Side-chain changes in a minibinder against a Mycobacteriales polyketide cyclase

The surface this binder covered was a largely nonpolar patch, made of a proline-containing loop, the start of the helix that follows it, and a nearby stretch of strand and loops. It belongs to a Mycobacteriales protein of the polyketide cyclase / dehydrase and lipid transport family, and the binder was a helical miniprotein of 66 residues. Every structure and binding outcome described here was predicted by computation, and none was measured.

The target sequence: MAVTGNKEVDIEAEPAAVLEVLADVEGLPSWSPVHKKIEVLDRYDDGRPHHVKMAVSILGINDEQVVEYTWSDTKVSWDLVEGSQQKSQHGEYTLTPTAKGTHVAFSLTVDPKIPVPGFLVKKGTKTVLEAATEGLRQQVVG

The starting binder: SYEPLLAKMTEGQRKVLFELVDGAMENFNEEVDRRFESMLNSMSGEDAETFIQAYVLIARKRLAEQ

Each round changed the parent sequence, meaning the best binder up to that point, and the variant was compared with it.

The first round made p.Ala24Tyr in the binder's second helix, where the alanine lay against target Pro115. Computationally, the variant bound comparably to the parent sequence, and the alanine stayed. The tyrosine reached target Pro117, and the binder's fourth helix gained contacts with target Leu59, Gly60 and Ser84, but binder Phe28 lost its hold on target Pro115, Val116 and Pro117. The gains and losses may have cancelled.

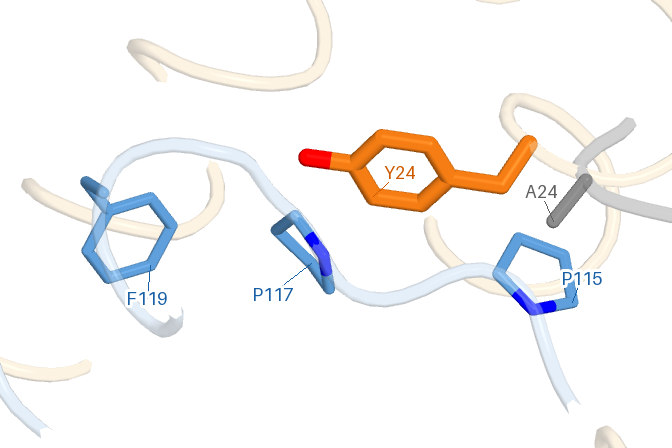
The p.Ala24Tyr change, with the old side chain in gray, the new one in orange, and target Pro115, Pro117 and Phe119 in blue. Only one of the repeated predictions is pictured each time, with dashes for its possible hydrogen bonds; the text goes by what most predictions agree on, which may be fewer bonds.

Next came p.Tyr55Lys in the fourth helix. The tyrosine rested on target Ile114 and hydrogen-bonded to the backbone of target Pro115. Binding was expected to fall, and the change was dropped. The variant could not be placed on the target with confidence, so there were no new contacts to inspect. A flexible, charged lysine was probably a poor substitute for a ring offering both a flat packing face and a well-placed hydroxyl.

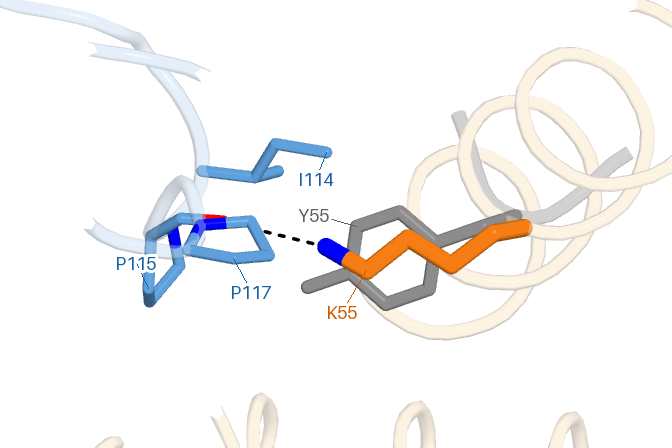
The p.Tyr55Lys change beside target Ile114, Pro115 and Pro117.

In the third helix, p.Leu40Val shortened a side chain that touched target Phe119 and Leu120. Set against the parent sequence, the variant was predicted to bind tighter, and it became the new parent. Valine kept the contact with Phe119 and gave up Leu120. A lost contact does not explain a gain, though a shorter, beta-branched residue may have fitted more easily against the target helix.

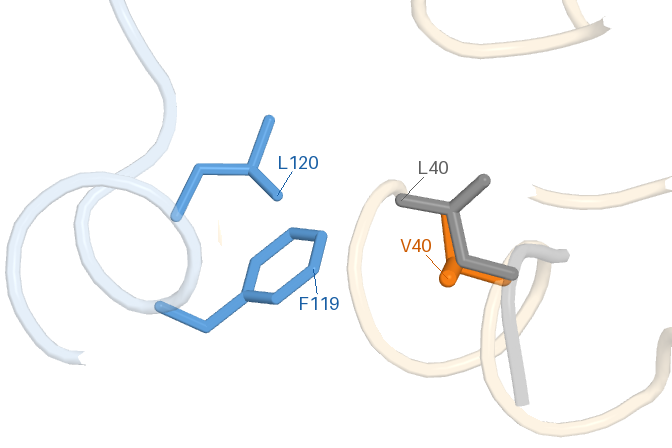
The p.Leu40Val change with target Phe119 and Leu120.

Round four made p.Phe28Met in the loop between the binder's second and third helices, where the ring lay across target Pro115, Val116 and Pro117. In predicted binding this was a large improvement over the parent sequence, and it was carried forward. Methionine touched the same residues, so the difference presumably lay in the quality of the fit. Its flexible, nonpolar chain may follow the contour of a stiff proline-containing loop better than a flat ring can.

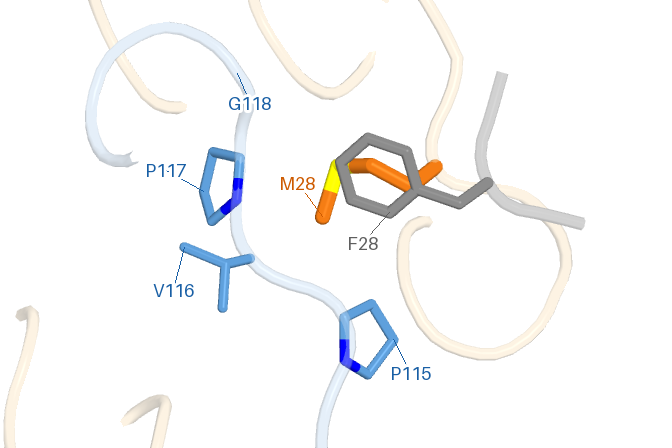
The p.Phe28Met change against target Pro115, Val116, Pro117 and Gly118.

The change p.Glu49Asn removed a negative charge from the fourth helix, at a residue that leaned on target Gly60 in the current parent. The modelled variant bound about as well as the parent sequence and was not kept. Asparagine only grazed target Leu59 and Gly60, which suggested that neither the glutamate's charge nor its contact counted for much.

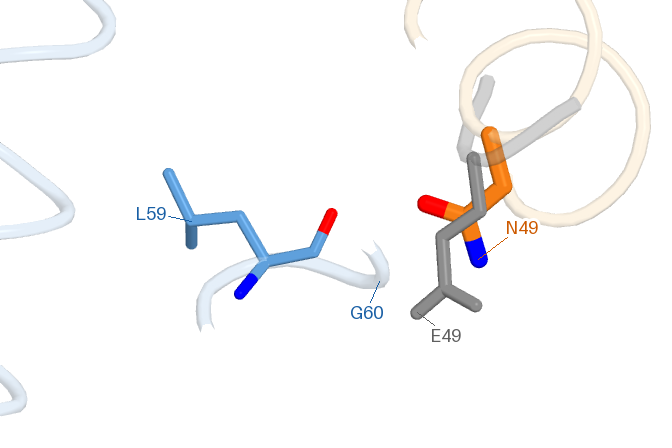
The p.Glu49Asn change near target Leu59 and Gly60.

Round six made p.Phe36Met in the third helix, replacing a ring that sat against target Pro117 and Phe119. Here the prediction was for binding to fall, and phenylalanine was retained. Methionine still met Pro117 but traded Phe119 for target Leu120, while binder Tyr55 picked up a contact with target Pro117. Aromatic rings pack well against both proline and other rings, and the new contacts apparently did not make up for losing that arrangement.

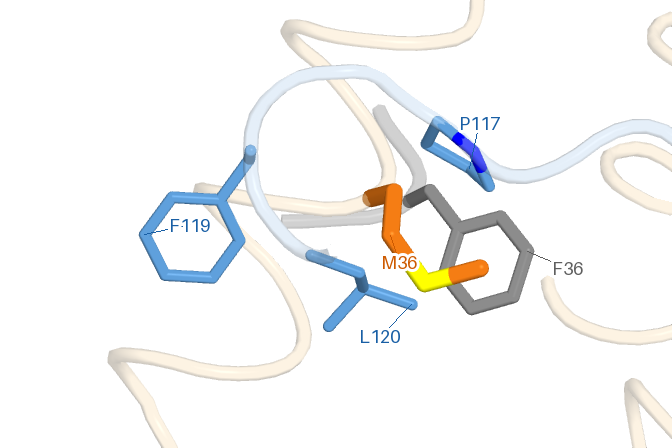
The p.Phe36Met change among target Pro117, Phe119 and Leu120.

Two changes then came together as p.Phe36Ile/p.Ala59Tyr. The first replaced that same ring on target Pro117 and Phe119, and the second enlarged a fourth-helix alanine that touched target Ile114. The variant was predicted to bind far more weakly than the parent sequence, and both changes were discarded. No reliable model of the complex emerged. Loss of the ring at binder position 36, crowding at position 59, or both could have been responsible.

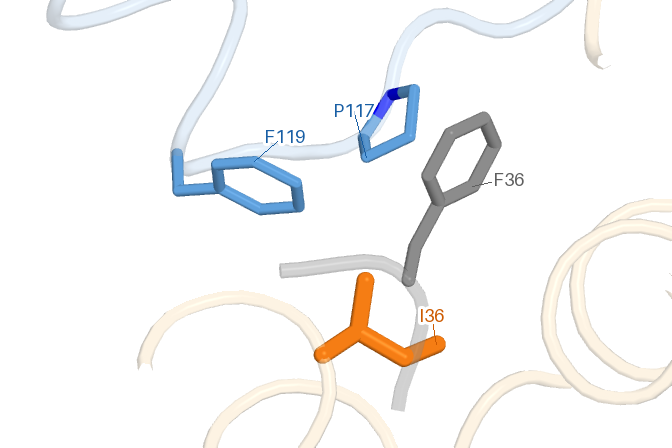
The p.Phe36Ile change with target Pro117 and Phe119.

With p.Ile52Val, one carbon was trimmed from a fourth-helix residue that bridged target Ile61 and Leu120. For computed binding this was neither a gain nor a loss, and isoleucine stayed. Valine reached both of the same partners, so the extra carbon seemed dispensable.

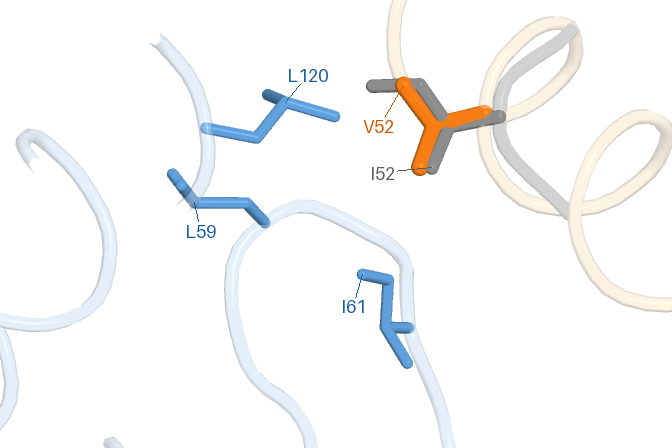
The p.Ile52Val change facing target Leu59, Ile61 and Leu120.

Round nine combined p.Met25Leu/p.Glu49Ile. The methionine, in the second helix, lay on target Pro115, and the glutamate on target Gly60. Computationally, this binder compared favorably with the parent sequence, and both changes joined Val40 and Met28 in the new parent. Leucine held the Pro115 contact, whereas isoleucine only brushed Gly60. Leucine may have offered the proline a firmer nonpolar surface, but neither change was tested alone, so the gain belonged to the pair.

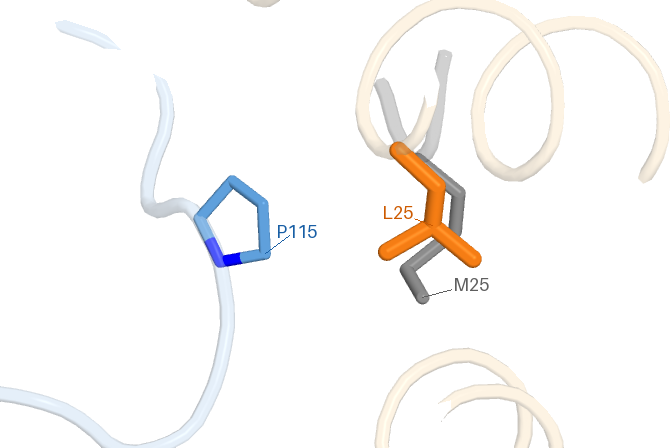
The p.Met25Leu change next to target Pro115.

Back in the third helix, p.Val40Thr put a hydroxyl in place of a methyl on the valine touching target Phe119. Binding was expected to hold, and valine remained. Threonine made only glancing contact with Phe119. Since it shares valine's size and branching, a compact shape probably mattered more here than extensive hydrophobic contact.

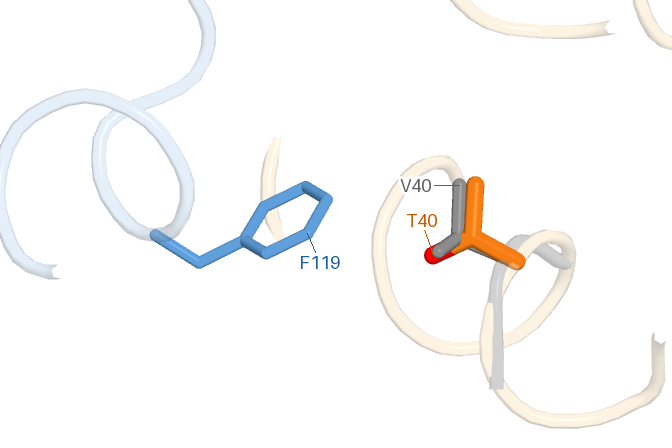
The p.Val40Thr change beside target Phe119.

Round eleven made p.Tyr55Val, at the tyrosine that covered target Ile114 and bonded to the backbone of target Pro115. Against the parent sequence, the variant's predicted binding was far weaker, and it was set aside. Its position on the target was too uncertain for contacts to be read. Valine is nonpolar but short, and its side chain cannot form a hydrogen bond, so hydrophobicity alone seemed insufficient at this position.

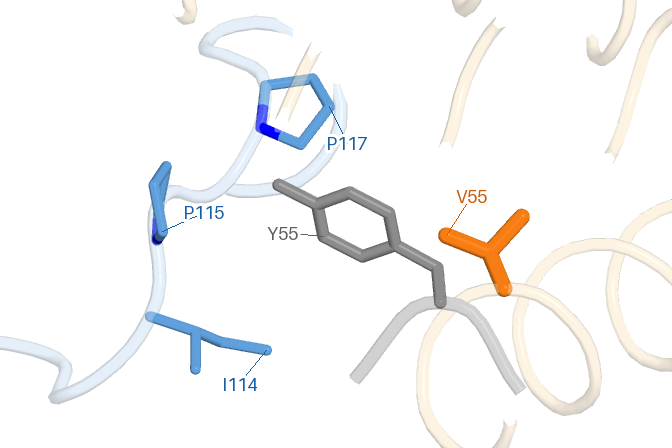
The p.Tyr55Val change with target Ile114, Pro115 and Pro117.

The change p.Glu37Arg reversed the charge of a third-helix residue lying along target Phe119. In modelled binding it was neither a step forward nor a step back, and glutamate was kept. Arginine lay against the same ring. Both residues have a run of methylene groups below the charged tip, and that shared portion probably made the contact.

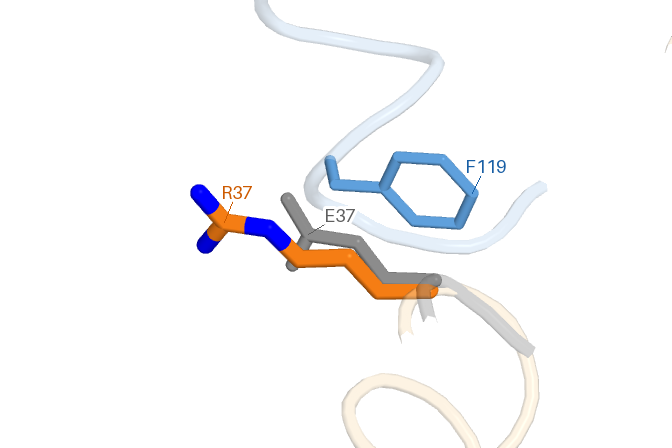
The p.Glu37Arg change alongside target Phe119.

Round thirteen made p.Ala59Trp on its own, at the alanine facing target Ile114. In the computation, this binder compared very unfavorably with the parent sequence, and alanine stayed. Tryptophan touched target Ile114 and Pro115, and binder Ala24 also came against Pro115. However, binder Leu25 lost that proline, binder Met28 lost target Val116, and binder Arg60 was no longer near the like charge of target Lys113. The bulky indole likely wedged the target loop out of its seat, at a cost that outweighed the added contacts and any relief of repulsion.

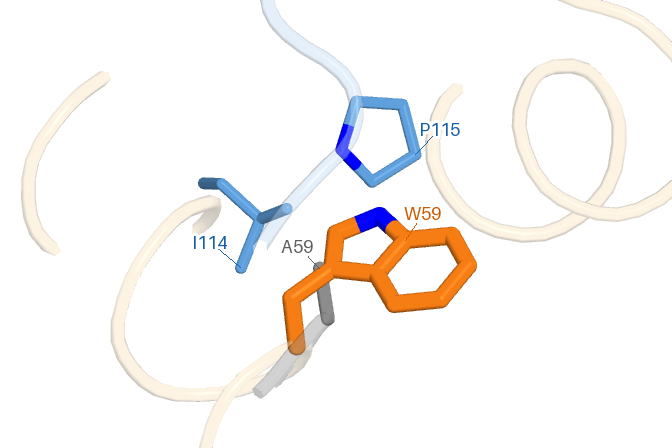
The p.Ala59Trp change against target Ile114 and Pro115.

The pair p.Gln53Tyr/p.Tyr55Met altered two fourth-helix residues. The glutamine hydrogen-bonded to the backbone of target Gly60, and the tyrosine to that of target Pro115 while resting on target Ile114. Binding was predicted to fall steeply, and neither change was kept. The new Tyr53 lay on target Ile61 and Met55 on target Pro117, with both hydrogen bonds gone, and binder Met28 lost target Val116. Nonpolar contact apparently could not replace the original interactions, although the share due to each change was unresolved.

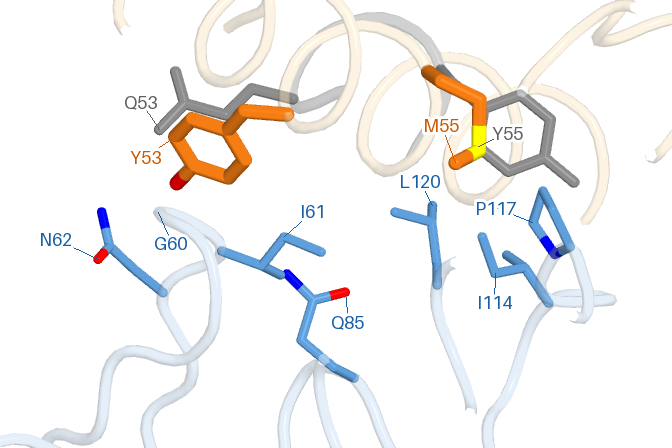
The p.Gln53Tyr/p.Tyr55Met changes with target Gly60, Ile61, Asn62, Gln85, Ile114, Pro117 and Leu120.

Round fifteen made p.Leu25Ser, at the second-helix leucine resting on target Pro115. The variant was computed to bind much more weakly than the parent sequence, so leucine was retained. Serine made no lasting contact with the target. It was presumably too short and polar to cover the proline ring, which both methionine and leucine had reached.

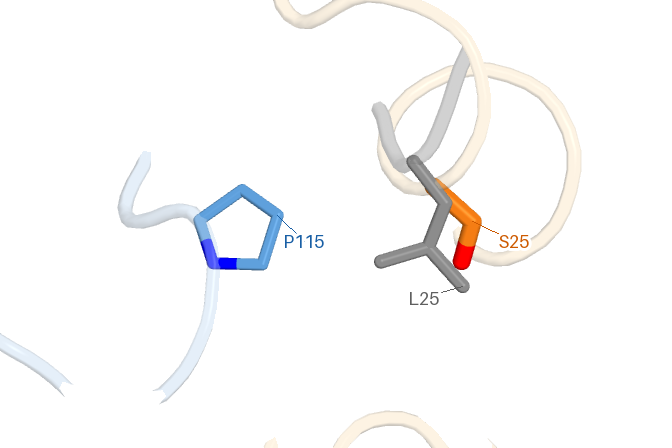
The p.Leu25Ser change near target Pro115.

In the fourth helix, p.Arg62Lys exchanged one basic residue for another where the arginine had no persistent contact with the target. In terms of predicted binding it was neither better nor worse, and the parent sequence stood. Lysine also stayed clear of the target, so the exchange probably left the interface undisturbed.

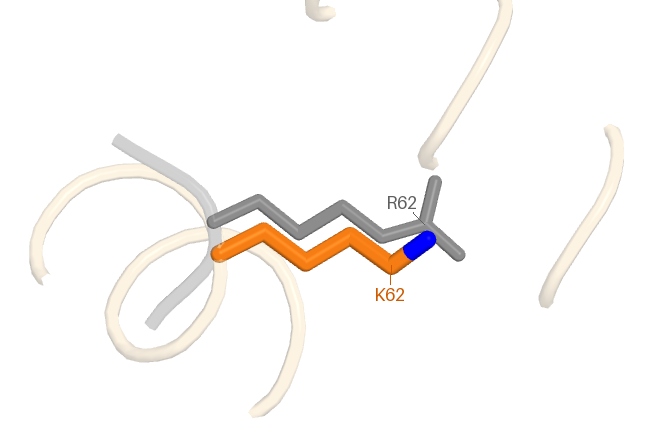
The p.Arg62Lys change, with no target residue near enough to be drawn.

Round seventeen made p.Met28Tyr, at the loop methionine spanning target Pro115, Val116 and Pro117. Computationally, the variant bound far less well than the parent sequence, and methionine stayed. Tyrosine touched both prolines but missed Val116. Binder Asp33 lost its hydrogen bond to the backbone of target Phe119, and binder Arg60 moved away from target Lys113. Together with the earlier phenylalanine, this suggested that a rigid ring fitted poorly here, and in this case its effects seemed to spread across the interface.

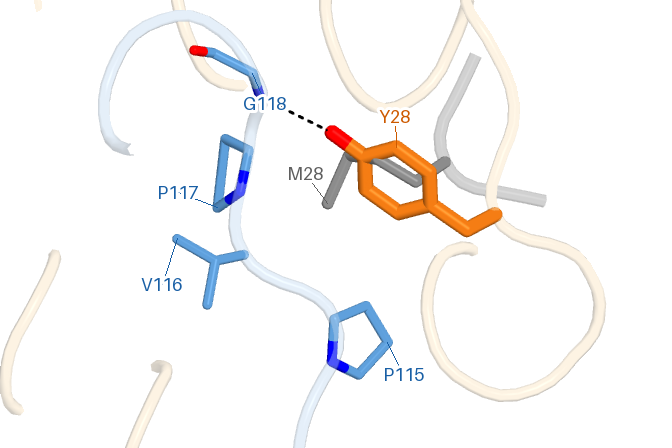
The p.Met28Tyr change against target Pro115, Val116, Pro117 and Gly118.

The best design of the series was therefore the one from round nine, which differed from the start by p.Met25Leu/p.Phe28Met/p.Leu40Val/p.Glu49Ile. It was predicted to bind far better than the starting binder, and its interface was modelled with confidence.

Its sequence: SYEPLLAKMTEGQRKVLFELVDGALENMNEEVDRRFESMVNSMSGEDAITFIQAYVLIARKRLAEQ

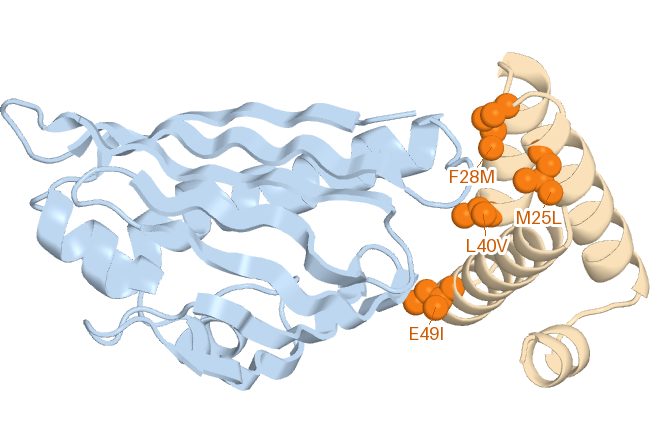
The whole final complex, with the target in pale blue, the binder in pale orange, and the side chains that differ from the start as orange spheres.

Taken together, the predictions favored a binder that fitted closely around the target stretch from Ile114 to Leu120. On the binder, that meant a medium-sized nonpolar residue such as leucine at position 25 against target Pro115, a flexible methionine at 28 along the target loop, and phenylalanine at 36 against target Pro117 and Phe119. They also favored a compact valine or threonine at 40, a small alanine at 59, and tyrosine at 55, which supplied both packing and a hydrogen bond to the target backbone.

In the final model, binder Asp33 bonded to the backbone of target Gly118 and Phe119, binder Gln53 to that of target Gly60, and binder Arg60 to that of target Ser84, while binder Val56 and Leu63 helped enclose target Ile114. None of these was changed alone, so their importance was inferred from the structure. Binder positions 24, 37, 49, 52 and 62 tolerated the substitutions tried. What the predictions disfavored was an aromatic ring at 28, a small polar residue at 25, great bulk at 59, and removal of the rings at 36 and 55. Added contacts brought no predicted benefit when they came at the expense of the binder's hold on the target loop.